Side-chain changes in a minibinder against YafP

The target was the putative N-acetyltransferase YafP from Nereida, possibly a single domain of it.

Target sequence: MIKIKNIEDADATGCYDVFYRAIHEGARPAYSAPQRHAWAPFKEMPVGFANALQAPCALMAITDQIVGFITVLQDGYLDLLFVAPDHHRQGVATALYQSALLQTKGPLYTEASHLSRPFFLHHGWREITPQRLEKRGVWMTNFVMELSR

Starting binder: NEFDRFLRELEQILRQFEELMRKGMDPGILFNLFQRKLRKLLDEFRQLNPEFLPDFRRAARRFMEEFRRIMREFRRRR

A model of the two together, with the target as the first chain:
Amino acid sequence: MIKIKNIEDADATGCYDVFYRAIHEGARPAYSAPQRHAWAPFKEMPVGFANALQAPCALMAITDQIVGFITVLQDGYLDLLFVAPDHHRQGVATALYQSALLQTKGPLYTEASHLSRPFFLHHGWREITPQRLEKRGVWMTNFVMELSR
Amino acid sequence: NEFDRFLRELEQILRQFEELMRKGMDPGILFNLFQRKLRKLLDEFRQLNPEFLPDFRRAARRFMEEFRRIMREFRRRR
């Protein structure tokens, strides 16, 4: 079944695979191809991705492979939450999130995508505001959200 | 050019954070988030144009100073 484990250095490429597929395959309903490429331009893991996994809370979801991961930084910023597109609606995001809540304290905040926004609303987060941002020359929208605890 | 894009993205971040402050988001959370966005943007542009790093750093410092000024203004009105 789904197991939640700490991310180790050897897991970085598997997590990147999930990240890349979640954006290029999973985000199609809400993001154009230029937007998805601006978000994740590199098919192979870039050097900086492994550093993003060096958070005090860094968890992955595993079945026969890595199918999701989450990171929460020391100040309560939920930086990354991605699930493989072929494992959506199987409780993966919820399992990751609930485990991250157990390892973290205080208020949390994030910049949610169009895809993750409903997930955070369902779990009691408040949307503060939508944001339009330019990333690598392409305009996108995300949503600043917070969880009071 | 890349420096002009850097300035536009910095200005965009600053405007977004002014909006978040008006909507009542906690200033401490906003400061941390602003610092992260500045750091990420600076890192991106440093990798693209390392020869302009001093110019990017100067602009980032100017925008951080402006953000601090805006935070002080909002605190005085509370």

All structures were predicted, and changes in binding were judged by a computed interface score rather than by experiment.

The first trial, R8E+L20V, was inferior by the score to the starting design, which remained the parent sequence. On the binder's first helix, R8 had formed a salt bridge with target E134, and L20 had packed against target V144. The variant could not be placed reliably. Charge repulsion and a shortened hydrophobic side chain were both plausible causes, but the trial could not separate them.

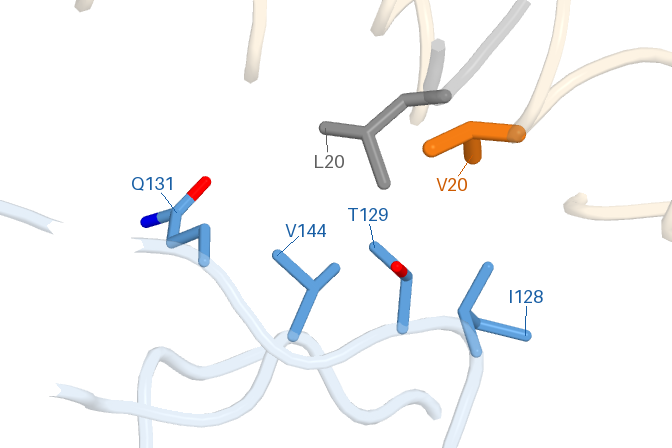
L20V is shown with target I128, T129, Q131 and V144, with the old side chain gray, the new one orange and target residues blue. In every panel, a dashed line is a polar contact in that particular model; the text goes by what most predictions agree on, which may be fewer bonds.

L33I, on the second helix, proved superior by the score and was carried forward. Leucine and isoleucine both rested against target Y77, while binder R36 lost its contact with that ring. Isoleucine branches closer to the backbone and may have fitted the tyrosine better, though the contacts did not explain the gain.

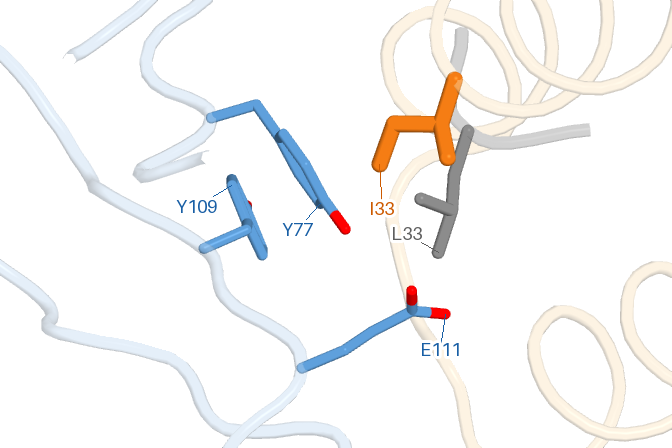
L33I is shown with target Y77, Y109 and E111.

With E9V, the design was far inferior to the parent sequence. E9, on the first helix, had only grazed target E134, K135 and R136. Valine packed on E134, and the neighboring contacts rearranged. Binder R5 took over the salt bridge to E134 from R8 and met target G137. Binder Q12 gained target W139 but lost L133 and its hydrogen bond to the E134 backbone. Valine, which favors helices less than glutamate does, may have unsettled the fit along this charged stretch.

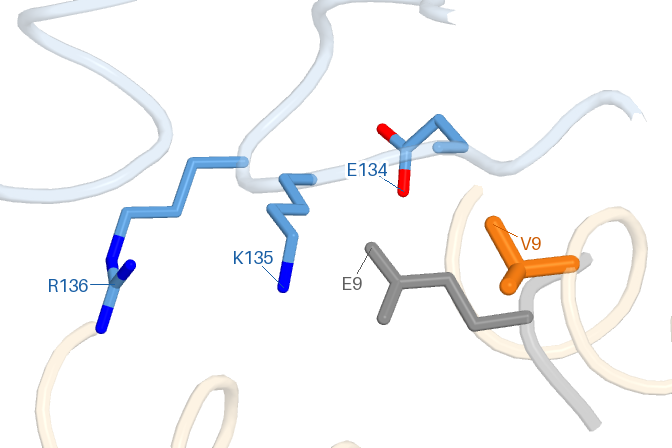
E9V is shown with target E134, K135 and R136.

K37E scored as far inferior. K37, on the second helix, had made a salt bridge with target E111, and after the change no dependable binding arrangement emerged. Turning an attractive pair into two facing negative charges was the likely cause.

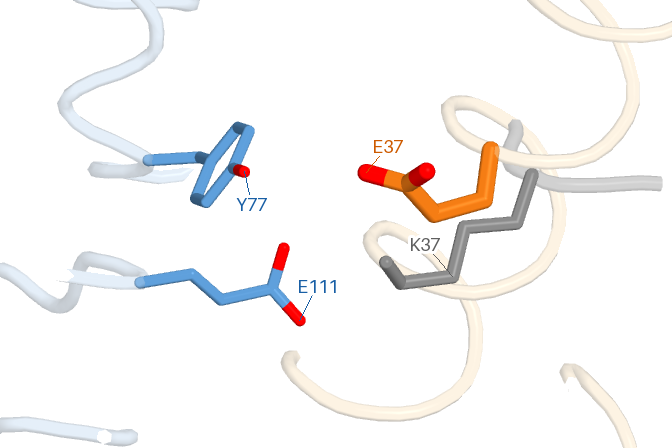
K37E is shown with target Y77 and E111.

The K40R trial gave a superior design, which became the parent sequence. One helical turn beyond K37, both lysine and arginine formed a salt bridge with target D79. Arginine reaches slightly farther and can offer a carboxylate two hydrogen bonds, so it may have made the same pairing with better geometry.

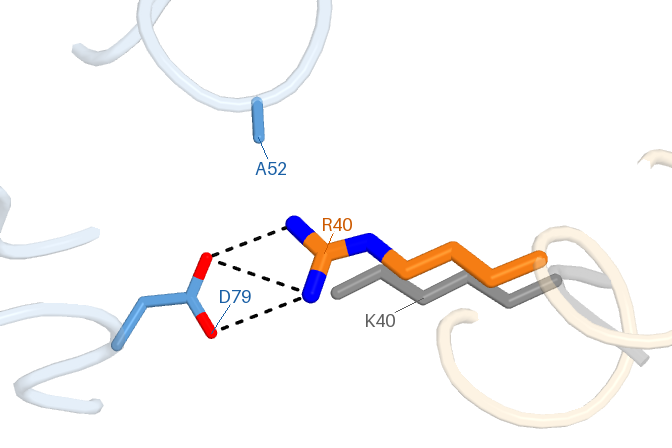
K40R is shown with target A52 and D79.

Q12N was far inferior by the score. From the first helix, Q12 had lain against target L133 and hydrogen-bonded to the backbone of E134. Asparagine merely brushed target E134 and W139, and the salt bridge from binder R36 to target D75 also disappeared. The amide was retained on a side chain one carbon shorter, suggesting that reach to the target strand mattered here.

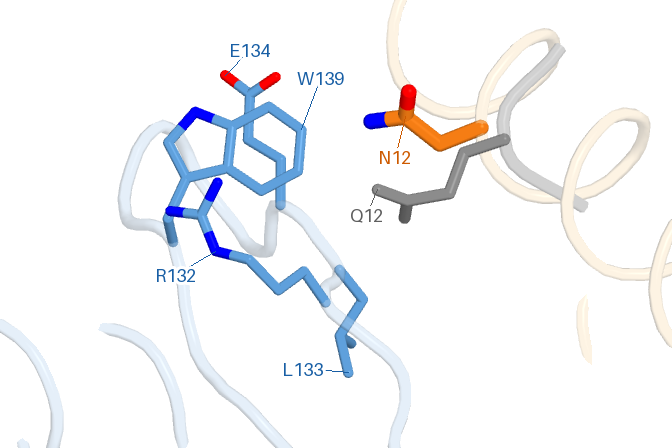
Q12N is shown with target R132, L133, E134 and W139.

For Q16Y, the result was far inferior. Q16, a turn farther along the first helix, had packed on target Q131, whereas the tyrosine variant had no trustworthy placement. The aromatic ring was probably too bulky for the space between helix and strand.

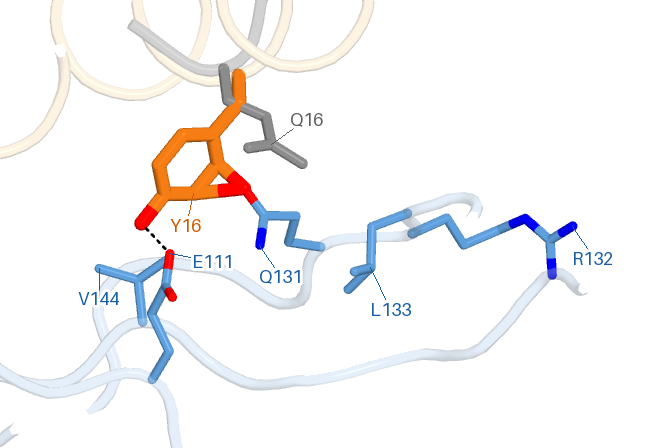
Q16Y is shown with target E111, Q131, R132, L133 and V144.

I29K left the score about level, and the parent sequence stayed. I29, early in the second helix, had leaned on target Y109. Lysine kept that contact, presumably through its hydrocarbon stem, and added a hydrogen bond to the backbone of target D75. Binder M25, in the loop between the helices, also picked up target V144. These additions brought no clear predicted benefit.

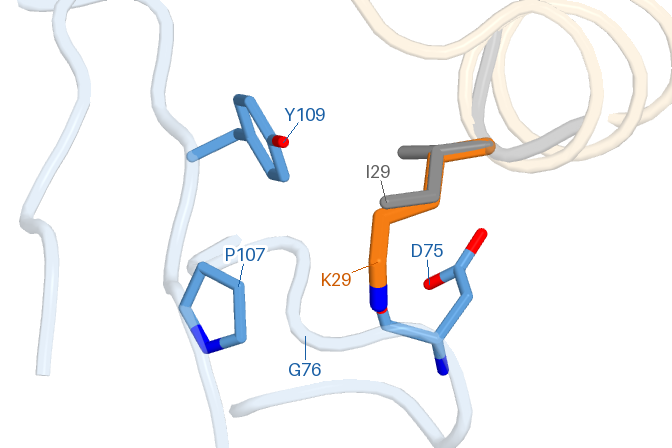
I29K is shown with target D75, G76, P107 and Y109.

The pair Q12L+L20R came out far inferior. Q12 had contacted target L133 and the E134 backbone, and L20 had covered target V144, but the variant's position on the target was uncertain. Leucine could not supply glutamine's hydrogen bond, and arginine brought a charge to a hydrophobic contact. Either or both could have been responsible.

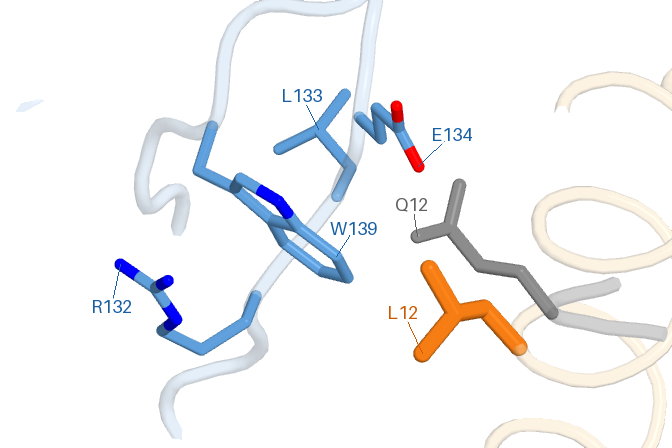
Q12L is shown with target R132, L133, E134 and W139.

I29K+Q47E was comparable to the parent sequence and was not kept. Lysine again packed on target Y109 and binder M25 again reached target V144, but the hydrogen bond to D75 did not recur. Binder Q47, late in the second helix, had only skimmed target V47, and glutamate found no consistent partner.

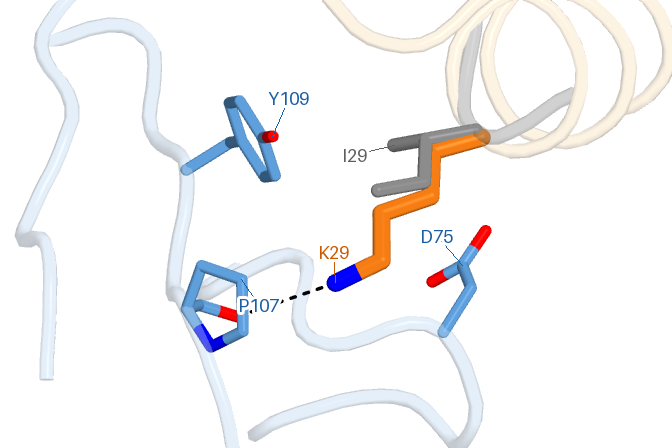
I29K is shown with target D75, P107 and Y109.

Q47E alone made no appreciable difference and was set aside. The faint contact with target V47 faded, suggesting that this binder position lay too near the rim of the interface for its charge to matter.

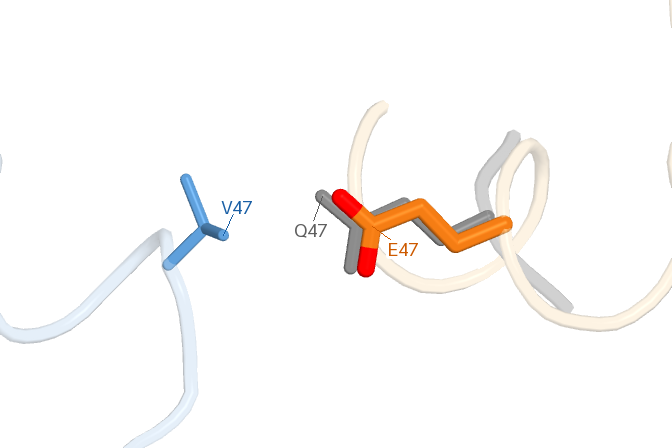
Binder change Q47E is shown with target V47.

Q47E+R72E also scored about even, leaving the parent sequence in place. This time binder E47 lightly touched target V47 and G48. Position 72, on the binder's third helix, had no lasting target contact as arginine or glutamate, which probably explained why reversing its charge was tolerated.

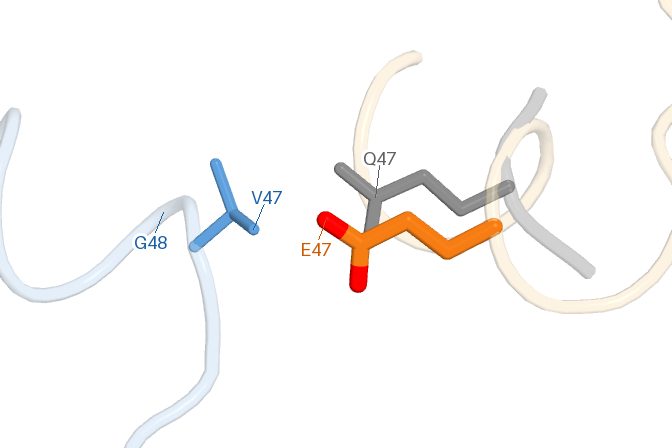
Binder change Q47E is shown with target V47 and G48.

L20A+I29K was far inferior by the score. Alanine lost the hold that leucine had on target V144, while K29 stayed on target Y109. New packing of binder Q12 on target E134 and binder M25 on V144 did not compensate. Since I29K alone had been neutral, L20A was the likely cause. The earlier variants with valine or arginine here were also consistent with a need for leucine's nonpolar bulk.

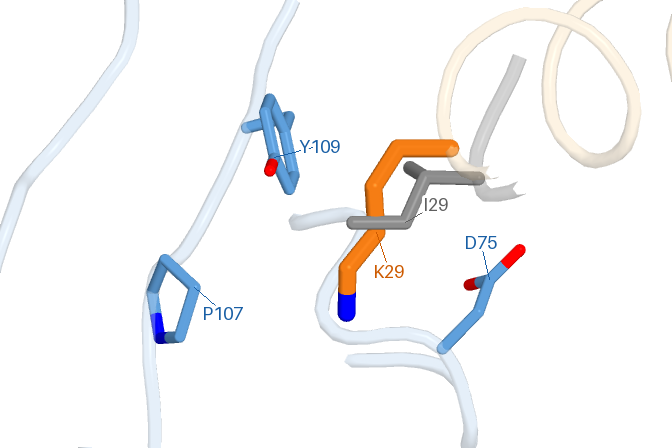
I29K is shown with target D75, P107 and Y109.

Q16N was roughly equal to the parent sequence and was not adopted. Asparagine kept the packing on target Q131 and added a hydrogen bond to the backbone of target R132. Binder Q12 moved its backbone hydrogen bond from target E134 to R132, against which it also packed, and binder E9 settled on E134. Position 16 thus accepted a shorter amide where position 12 had not.

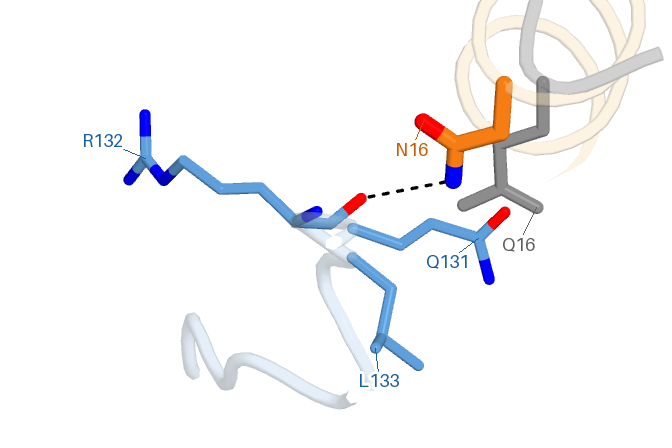
Q16N is shown with target Q131, R132 and L133.

Q16N+R36M was superior by the score, and both changes entered the parent sequence. N16 again contacted target Q131 and the R132 backbone. On the second helix, R36 had packed on target L73 and Y77 and formed a salt bridge with D75. Methionine kept the packing without the bridge, and binder N32 now hydrogen-bonded to D75. Binder Q12 exchanged target L133 and the E134 backbone for W139 and the R132 backbone. Because Q16N alone had been neutral, the gain pointed to R36M, at least alongside N16. A flexible nonpolar side chain may have suited the leucine and tyrosine better, with N32 supplying the aspartate's polar partner.

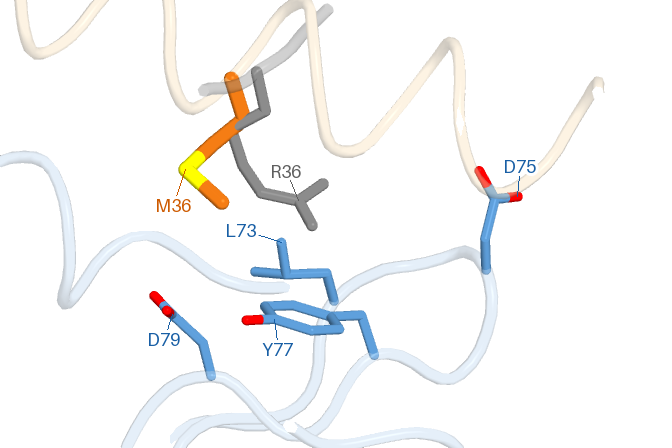
R36M is shown with target L73, D75, Y77 and D79.

On this new parent sequence, Q47E left the score essentially unchanged and was not retained. Glutamine had no regular target contact and glutamate only grazed target V47, again suggesting a peripheral position.

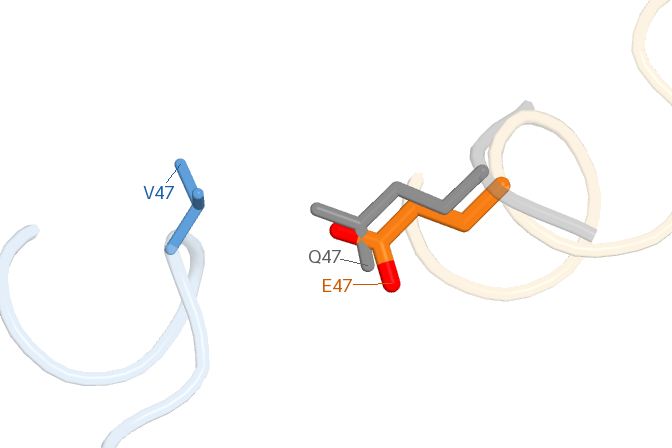
Binder change Q47E is shown with target V47.

The best design overall carried Q16N+L33I+R36M+K40R. It was far superior to the starting design by the score, and its interface was predicted with confidence.

Final binder: NEFDRFLRELEQILRNFEELMRKGMDPGILFNIFQMKLRRLLDEFRQLNPEFLPDFRRAARRFMEEFRRIMREFRRRR

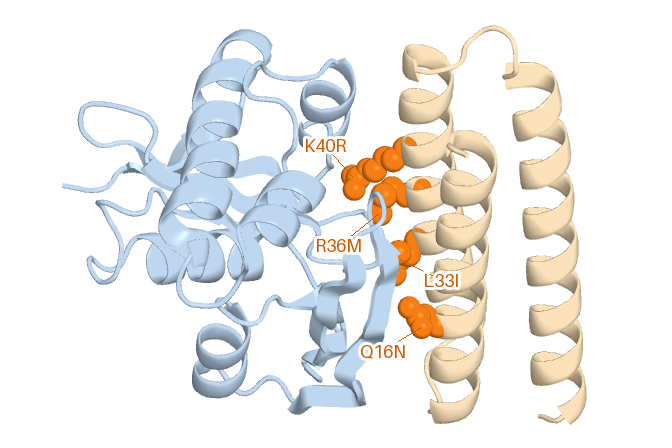
The final complex is shown with the target pale blue, the binder pale orange and side chains that differ from the start as orange spheres.

Along the binder's first helix, the predictions favored polar side chains that could meet the target from Q131 to R136. Position 12 did best with the reach of glutamine, while position 16 accepted either amide, and both bonded to the R132 backbone in the final model. Glutamate was preferred to valine at position 9, and leucine at position 20 covered target V144. The salt bridge from binder R8 to target E134 was present in the final design, although R8 was never changed on its own.

Along the second helix, the predictions favored nonpolar packing beside positive charges: I33 and M36 against target Y77, M36 also against L73, K37 opposite target E111, and R40 opposite target D79. Position 29 could meet target Y109 with isoleucine or lysine, and the changes at positions 47 and 72 mattered little. For predicted binding, the things to avoid were a negative charge at 37, a shortened side chain at 12 or 20, a bulky ring at 16 and valine at 9.